# A minibinder against the MTTase N-terminal domain

The surface covered by the binder was a mostly helical patch on the MTTase N-terminal domain of tRNA-2-methylthio-N(6)-dimethylallyladenosine synthase from Endomicrobium trichonymphae. It mixed acidic, hydrophobic and small side chains, with a lysine on a nearby loop. The 93-residue minibinder lay across it with several β-strands and their connecting loops.

Target sequence: MNYLIETIGCQMNVCDSDMLVSIFSAYGASKANNLSEADVVILNTCSVRSQAEQKAFSYLGRVKEFKQKNPCIKIVVIGCMAERLGPNIKKRFSSVDLIIGAKDIGNAALKIMNLFRT

Starting binder sequence: PVEIRFTLPNGKVKTVYLDLEGDKAIAIYDGEEYELEVRLENDEAFRSVKLKGGYTLHVYVRRRKDGYYNVFLVVLDKDPNLIALKTKRIPIN

Co-folded model of the target and the binder:
């Protein structure tokens, strides 16, 4: 599995991304350098500020467009924005495969790996 | 050197001594000592060692611009299942 993490927000989001990288690496997953290499794209947001939310929605729009041409890619949203806006995100971006809120972040890597275990 | 101790679900204590200046970590588990080279490249390092009893220890270190190392210790069993995760932030001197 090749993964791409986009981190938007404060230092706590970056710590969560480092935790995901450590677990993914332990399971033998590899970092992707771009969308074309990725099996999964993970958007990690922690900020409730409108500027960070705008960046996150803009990114989701670009990944949605990419997935229309590359339907096997999985899209995951995690963090504070996922916790607060999860249902609204899924409604606006039906192409999102998994939403993992901040309260469930400790299970995020395992839930994401399970997308590929069938 | 920084000491990180934790108990695995089997009740056995694991200790990891991390010496980032010396580019190494020493894990002590069930009476045995395991040495890893932990040299950062592009501000990160990832190293693994097989432990007695079929566990694998993974050490991930990230040097951050905020003046800390982020350290993650991940223990998997042979299936593999995640059986332990420990985190530590270490100030850069």
């Amino acid at each position: 599995m090749n993964y791409l993490i986009e981190t938007i927000g404060c230092q706590m989001n970056v710590c969560d991304s480092d935790m995901l990288v450590s677990i993914f690496s332990a399971y033998g997953a590899s970092k992707a350098n771009n969308l074309s290499e990725a099996d999964v794209v993970i958007l990690n947001t922690c900020s409730v500020r409108s500027q960070a939310e705008q960046k996150a929605f803009s990114y989701l729009g670009r990944v949605k467009e990419f997935k229309q041409k590359n339907p096997c890619i999985k899209i995951v949203v995690i963090g504070c924005m996922a916790e607060r806006l999860g249902p609204n995100i899924k409604k606006r971006f039906s192409s999102v495969d998994l939403i993992i809120g901040a309260k469930d972040i400790g299970n995020a890597a395992l839930k994401i790996m399970n997308l590929f275990r069938t | 050197p920084v000491e990180i101790r934790f108990t695995l679900p089997n009740g056995k204590v694991k200790t990891v001594y991390l010496d980032l200046e010396g580019d190494k970590a020493i894990a002590i588990y069930d009476g045995e000592e395991y040495e890893l080279e932990v040299r950062l490249e592009n501000d990160e390092a990832f190293r693994s060692v097989k432990l007695k009893g079929g566990y694998t220890l993974h050490v991930y270190v990230r040097r951050r611009k905020d003046g800390y190392y982020n350290v993650f210790l991940v223990v998997l069993d042979k299936d593999p299942n995640l059986i332990a995760l420990k985190t530590k932030r270490i100030p850069i001197n």

All structures and effects on binding described here were computed, not measured. Each round made one mutation in the running best, initially the starting design. Target residues are always labelled as such, and all others belong to the binder.

## The central strands and flanking loops

Round 1 made p.Phe72Asp on strand 7, where the phenylalanine lay against target Asp18, Met19 and Ser22. The variant scored below the starting design. It could not be placed reliably on the target, but a likely cost was exchanging a broad nonpolar ring for a carboxylate beside the negatively charged target Asp18.

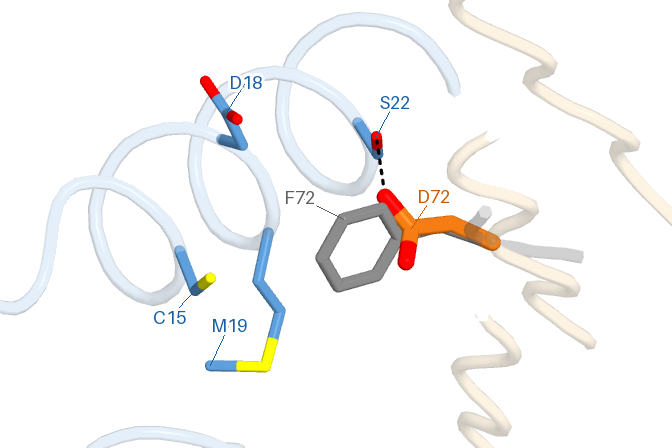
The p.Phe72Asp site, with the old side chain in gray, the new one in orange, and target Cys15, Asp18, Met19 and Ser22 in blue. The close-ups each come from a single predicted structure, whose polar contacts are dashed; only those that persist from model to model count as bonds in the text.

Loop residue Asn81 only grazed target Tyr27, and round 2 enlarged it with p.Asn81Phe. The predicted effect was strongly negative, and no dependable binding arrangement emerged. So faint a contact did not explain the loss, although the asparagine may have helped shape its loop.

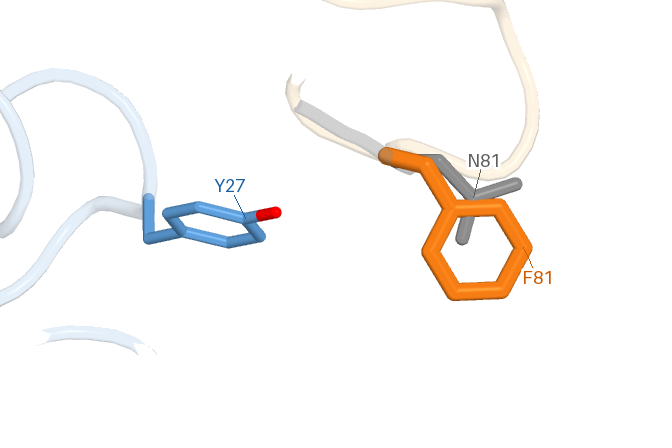
The p.Asn81Phe variant overlaid on the starting pose, beside target Tyr27.

In round 3, p.Asp66Asn removed the charge from a loop residue that touched target Gln11 and hydrogen-bonded to it. This was predicted to weaken binding greatly, and the binder's position became uncertain. Since asparagine has a similar size and can also form hydrogen bonds, the charge or the paired acceptor oxygens of aspartate probably mattered.

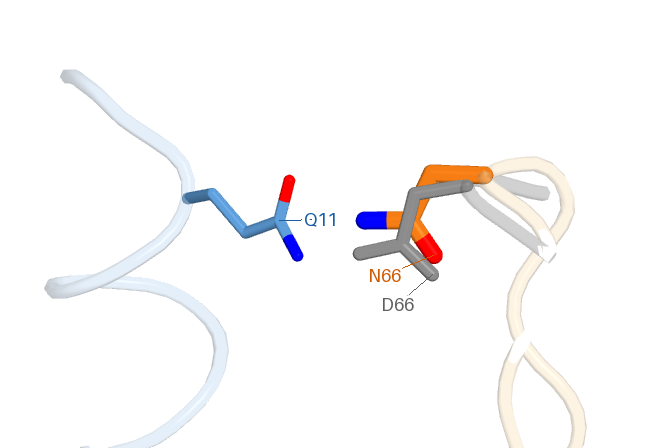
Target Gln11 and p.Asp66Asn, with the variant laid onto the starting pose.

Round 4 tested p.Phe46Ile on strand 5, replacing a ring that covered target Ser25 and Ala26. The variant was expected to be a much weaker binder and had no trustworthy modelled complex. A shorter, branched side chain may have failed to reach these small residues, despite being hydrophobic.

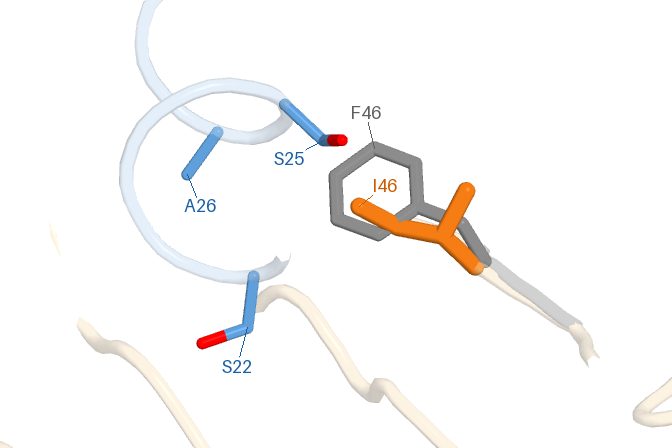
The p.Phe46Ile variant superimposed on the starting pose, with target Ser22, Ser25 and Ala26.

On strand 6, Tyr60 rested on target Asp18, Val21 and Ser22 until round 5 introduced p.Tyr60Gln. The predicted effect was negative. Gln60 touched only target Ser22, hydrogen-bonding to its side chain and backbone. Arg62 gained contact with target Val21 and was no longer close to target Lys31, while Glu44 lost its salt bridge to that lysine and Arg64 lost contact with target Val14. The new hydrogen bonds apparently did not repay the loss of the ring's coverage and the accompanying rearrangement.

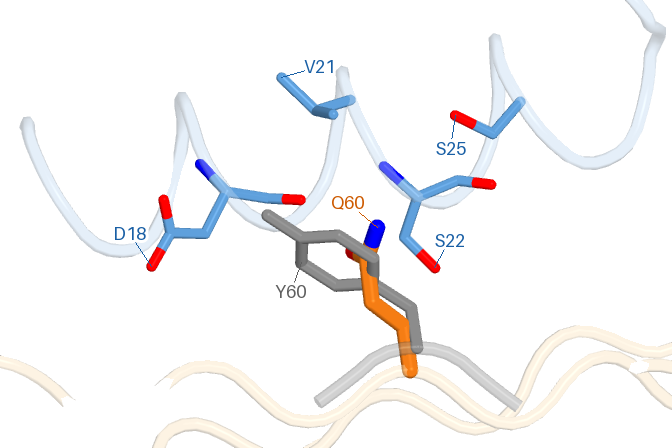
The p.Tyr60Gln site with target Asp18, Val21, Ser22 and Ser25.

Round 6 brought p.Asn70His to strand 7, where the asparagine hydrogen-bonded to target Asp18. It scored far below the running best, with no clear placement on the target. The bulkier imidazole may have been unable to reproduce the amide's hydrogen-bond geometry.

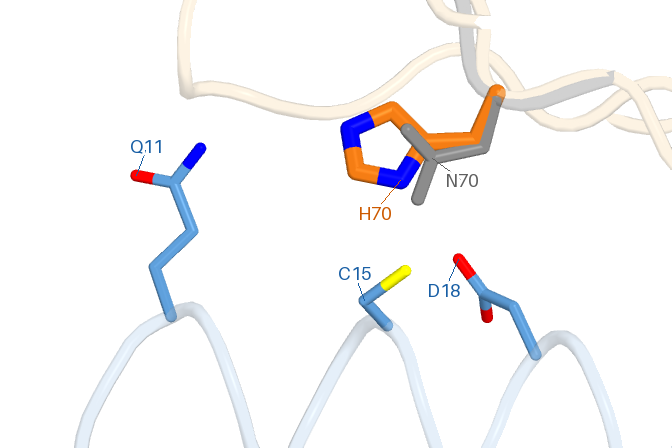
The p.Asn70His variant set on the starting pose, near target Gln11, Cys15 and Asp18.

Arg62 on strand 6 leaned on target Asp18 but also sat near the like charge of target Lys31. Round 7 reversed its charge with p.Arg62Asp, which was predicted to weaken binding sharply. The complex was poorly defined. Any relief near the lysine was plausibly outweighed by lost packing and repulsion from target Asp18.

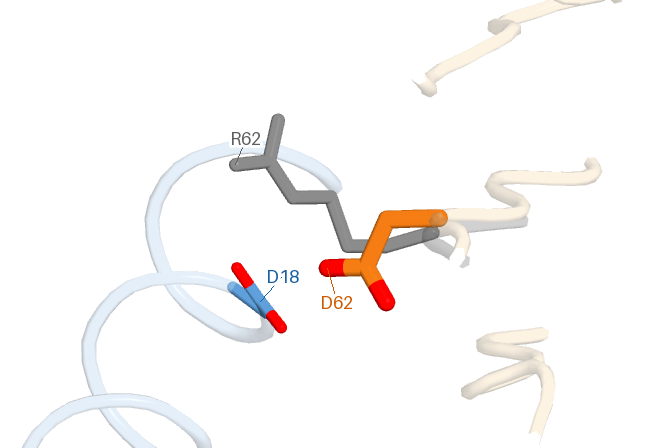
Target Asp18 beside p.Arg62Asp, shown in the starting pose.

Round 8 returned to the light contact between Asn81 and target Tyr27, this time with p.Asn81Met. The variant scored far below the running best and lacked a reliable orientation. A flexible hydrophobic side chain had now fared like an aromatic one, suggesting that the loop depended on asparagine's small size, polarity or backbone preferences.

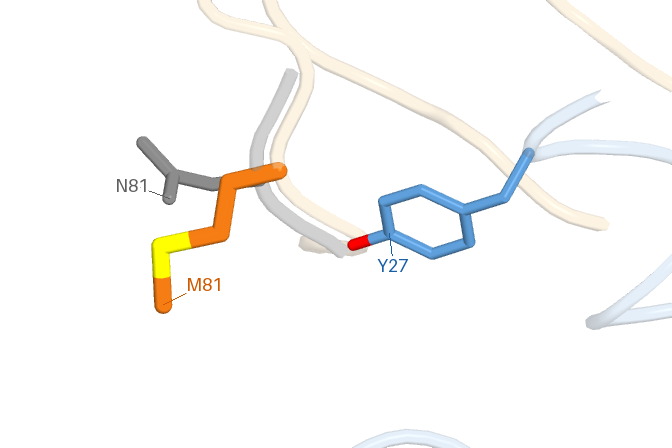
The p.Asn81Met variant laid over the starting pose, with target Tyr27.

In round 9, p.Phe72Tyr added a hydroxyl to the ring facing target Asp18, Met19 and Ser22. A much weaker binder was expected, and its placement was unresolved. The site may have offered neither room nor a hydrogen-bond partner for the hydroxyl, though the contacts did not explain why this cost more than aspartate had.

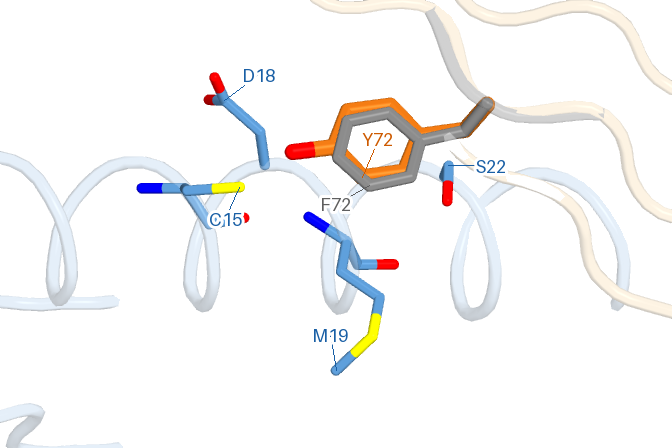
The p.Phe72Tyr variant in the starting pose, among target Cys15, Asp18, Met19 and Ser22.

## Strands 5 to 7 along the target helix and loop

Round 10 made p.Glu44His on strand 5, at the residue that formed a salt bridge with target Lys31. The predicted effect was large and negative, and no convincing complex was obtained. Histidine is mostly uncharged at neutral pH, so it probably could not replace the attraction to the lysine.

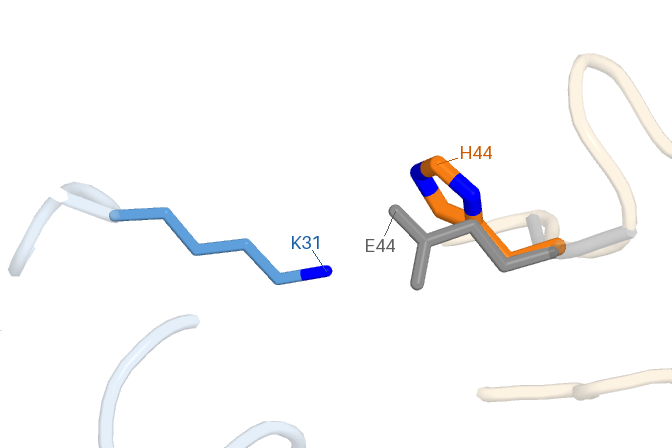
Target Lys31 and p.Glu44His, overlaid on the starting pose.

His58 on strand 6 sat against target Ala26, and round 11 exchanged its ring through p.His58Tyr. This was predicted to strengthen binding, and the variant became the running best. Tyr58 kept the same partner, while Phe72 gained contact with target Cys15 and Pro80 gained a backbone hydrogen bond to target Tyr27. The larger ring may have covered the alanine's methyl group better and settled the sheet more closely on the helix.

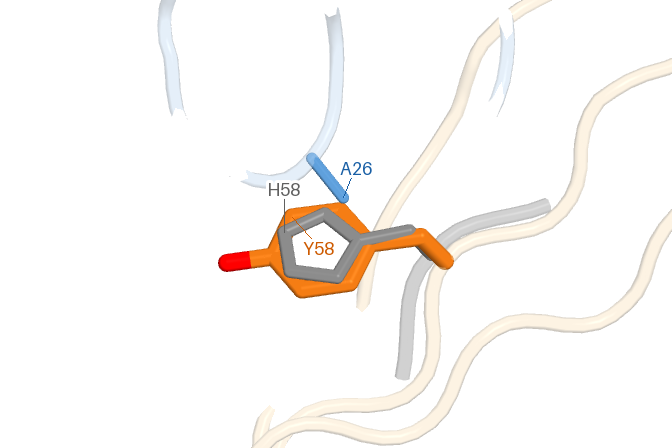
The p.His58Tyr site next to target Ala26.

With Tyr58 in place, round 12 tested p.Phe72Met, removing a ring that now touched target Cys15, Asp18, Met19 and Ser22. The variant scored far below the running best and could not be positioned with confidence. Together with the aspartate and tyrosine results, this suggested a need for phenylalanine's particular flat, nonpolar shape.

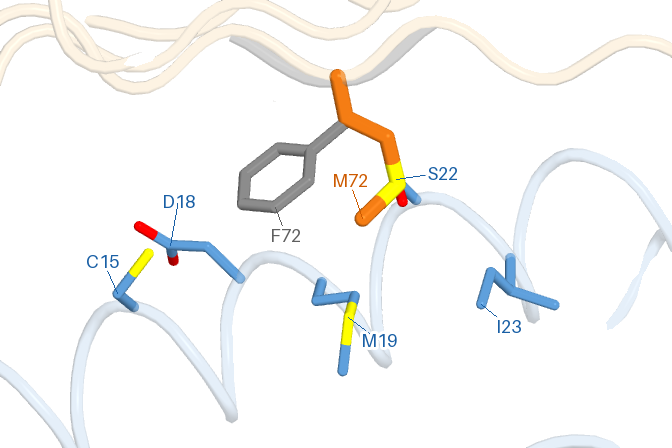
The p.Phe72Met variant on the earlier design's pose, with target Cys15, Asp18, Met19, Ser22 and Ile23.

## Strands 2, 5 and 8, in and around the interface

Round 13 reversed a charge on strand 8 with p.Lys86Glu, where the lysine had no persistent contact with the target. The predicted effect was positive, and the mutation was carried forward alongside p.His58Tyr. Glu86 made no lasting contact either, so the contacts left the gain unexplained. Longer-range electrostatics or an effect on the binder's own fold could have contributed.

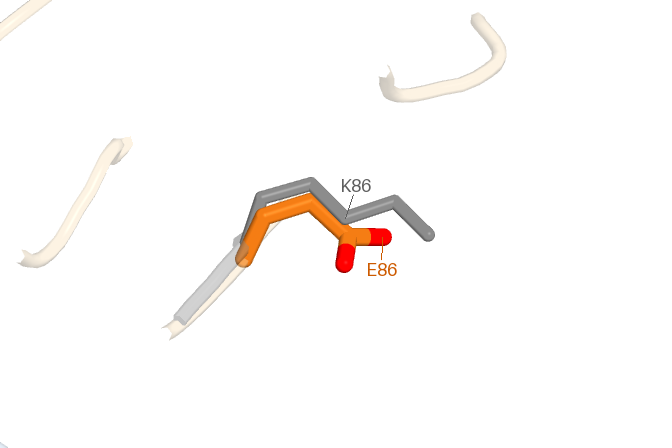
The p.Lys86Glu site, with no target residue near enough to draw.

In round 14, p.Phe46Ser put a small polar group in place of the ring over target Ser25 and Ala26. The result was expected to be a far weaker binder. Ser46 did not hold any contact with the target, Tyr60 lost its contact with target Asp18, and Phe72 lost its contact with target Cys15. As with isoleucine, insufficient reach was a likely cause, and the more distant losses suggested that Phe46 helped seat the whole sheet.

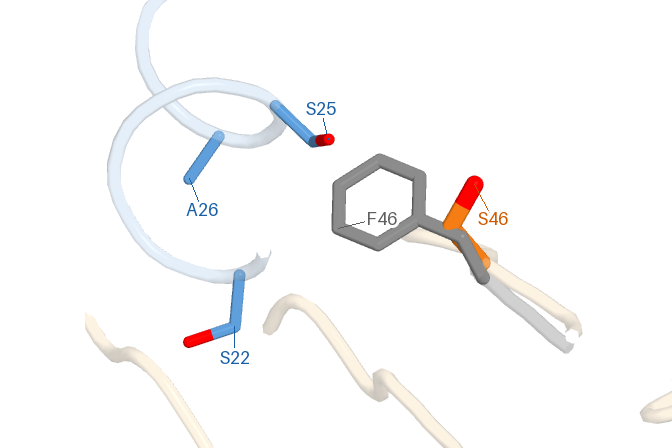
The p.Phe46Ser site with target Ser22, Ser25 and Ala26.

Lys14 on strand 2 had no regular partner on the target when round 15 introduced p.Lys14Ile. The variant scored about level with the running best and was not kept. Ile14 also stayed out of the interface, consistent with a position that had little bearing on predicted binding.

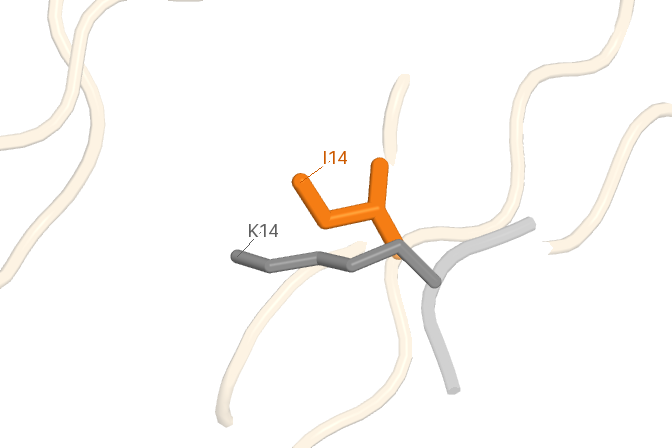
The p.Lys14Ile site, with no target residue within drawing distance.

Round 16 revisited the salt bridge between Glu44 and target Lys31 with p.Glu44Asn. The mutation was predicted to weaken binding. Asn44 found no stable partner on the target. Both replacements tried here gave up the negative charge, which supported the inference that the ion pair was useful.

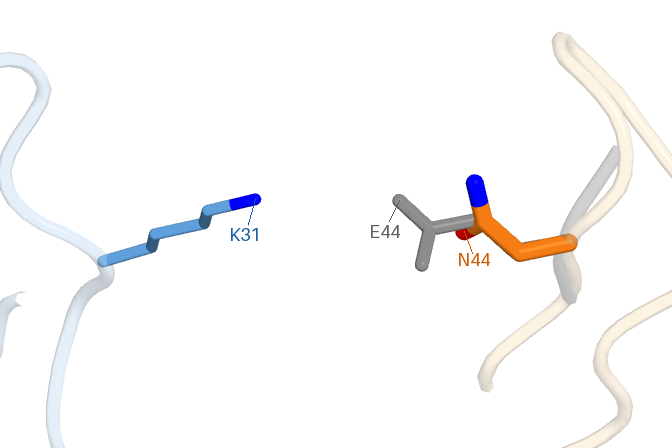
The p.Glu44Asn site and target Lys31.

Round 17 made p.Thr87Arg on strand 8, where the threonine had no sustained contact with the target. The variant scored above the running best and replaced it. Arg87 formed a salt bridge with target Asp16, presumably because its long, positively charged side chain could span a gap that threonine could not.

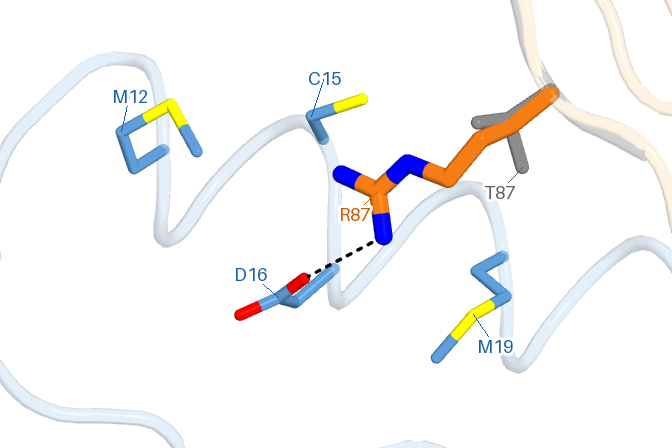
The p.Thr87Arg site with target Met12, Cys15, Asp16 and Met19.

## The interface as a whole

The best design overall carried p.His58Tyr/p.Lys86Glu/p.Thr87Arg. It scored far above the starting design, and its interface was predicted with confidence.

Final binder sequence: PVEIRFTLPNGKVKTVYLDLEGDKAIAIYDGEEYELEVRLENDEAFRSVKLKGGYTLYVYVRRRKDGYYNVFLVVLDKDPNLIALERKRIPIN

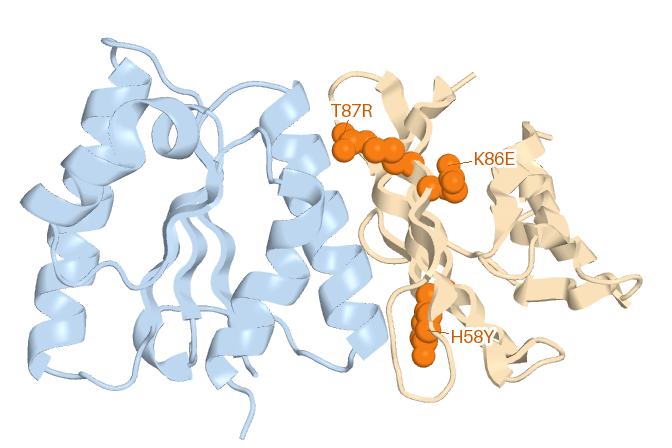
The final complex, with the target in pale blue, the binder in pale orange and the side chains that differ from the start as orange spheres.

The predictions favored a sheet that laid aromatic rings across the target helix: Phe46 over target Ser25 and Ala26, Tyr58 over target Ala26, Tyr60 over target Asp18, Val21 and Ser22, and Phe72 over target Cys15, Asp18, Met19 and Ser22. Val74, Leu76, Pro80, Leu82 and Leu85 extended the nonpolar surface, although none was varied.

Around these rings, the predictions favored complementary charges, with Glu44 facing target Lys31 and Arg87 facing target Asp16. Target Asp18 was met by Arg62, the amide of Asn70 and the untested Arg64. Aspartate was preferred at position 66, beside target Gln11, as were asparagine at 81 and glutamate at 86 for less evident reasons.

The changes to avoid, on this computed evidence, were trading the rings for smaller or more flexible side chains, adding polarity at 72, placing large hydrophobic groups at 81, swapping the amide at 70 for histidine, and removing or reversing the charges at 44, 62 and 66.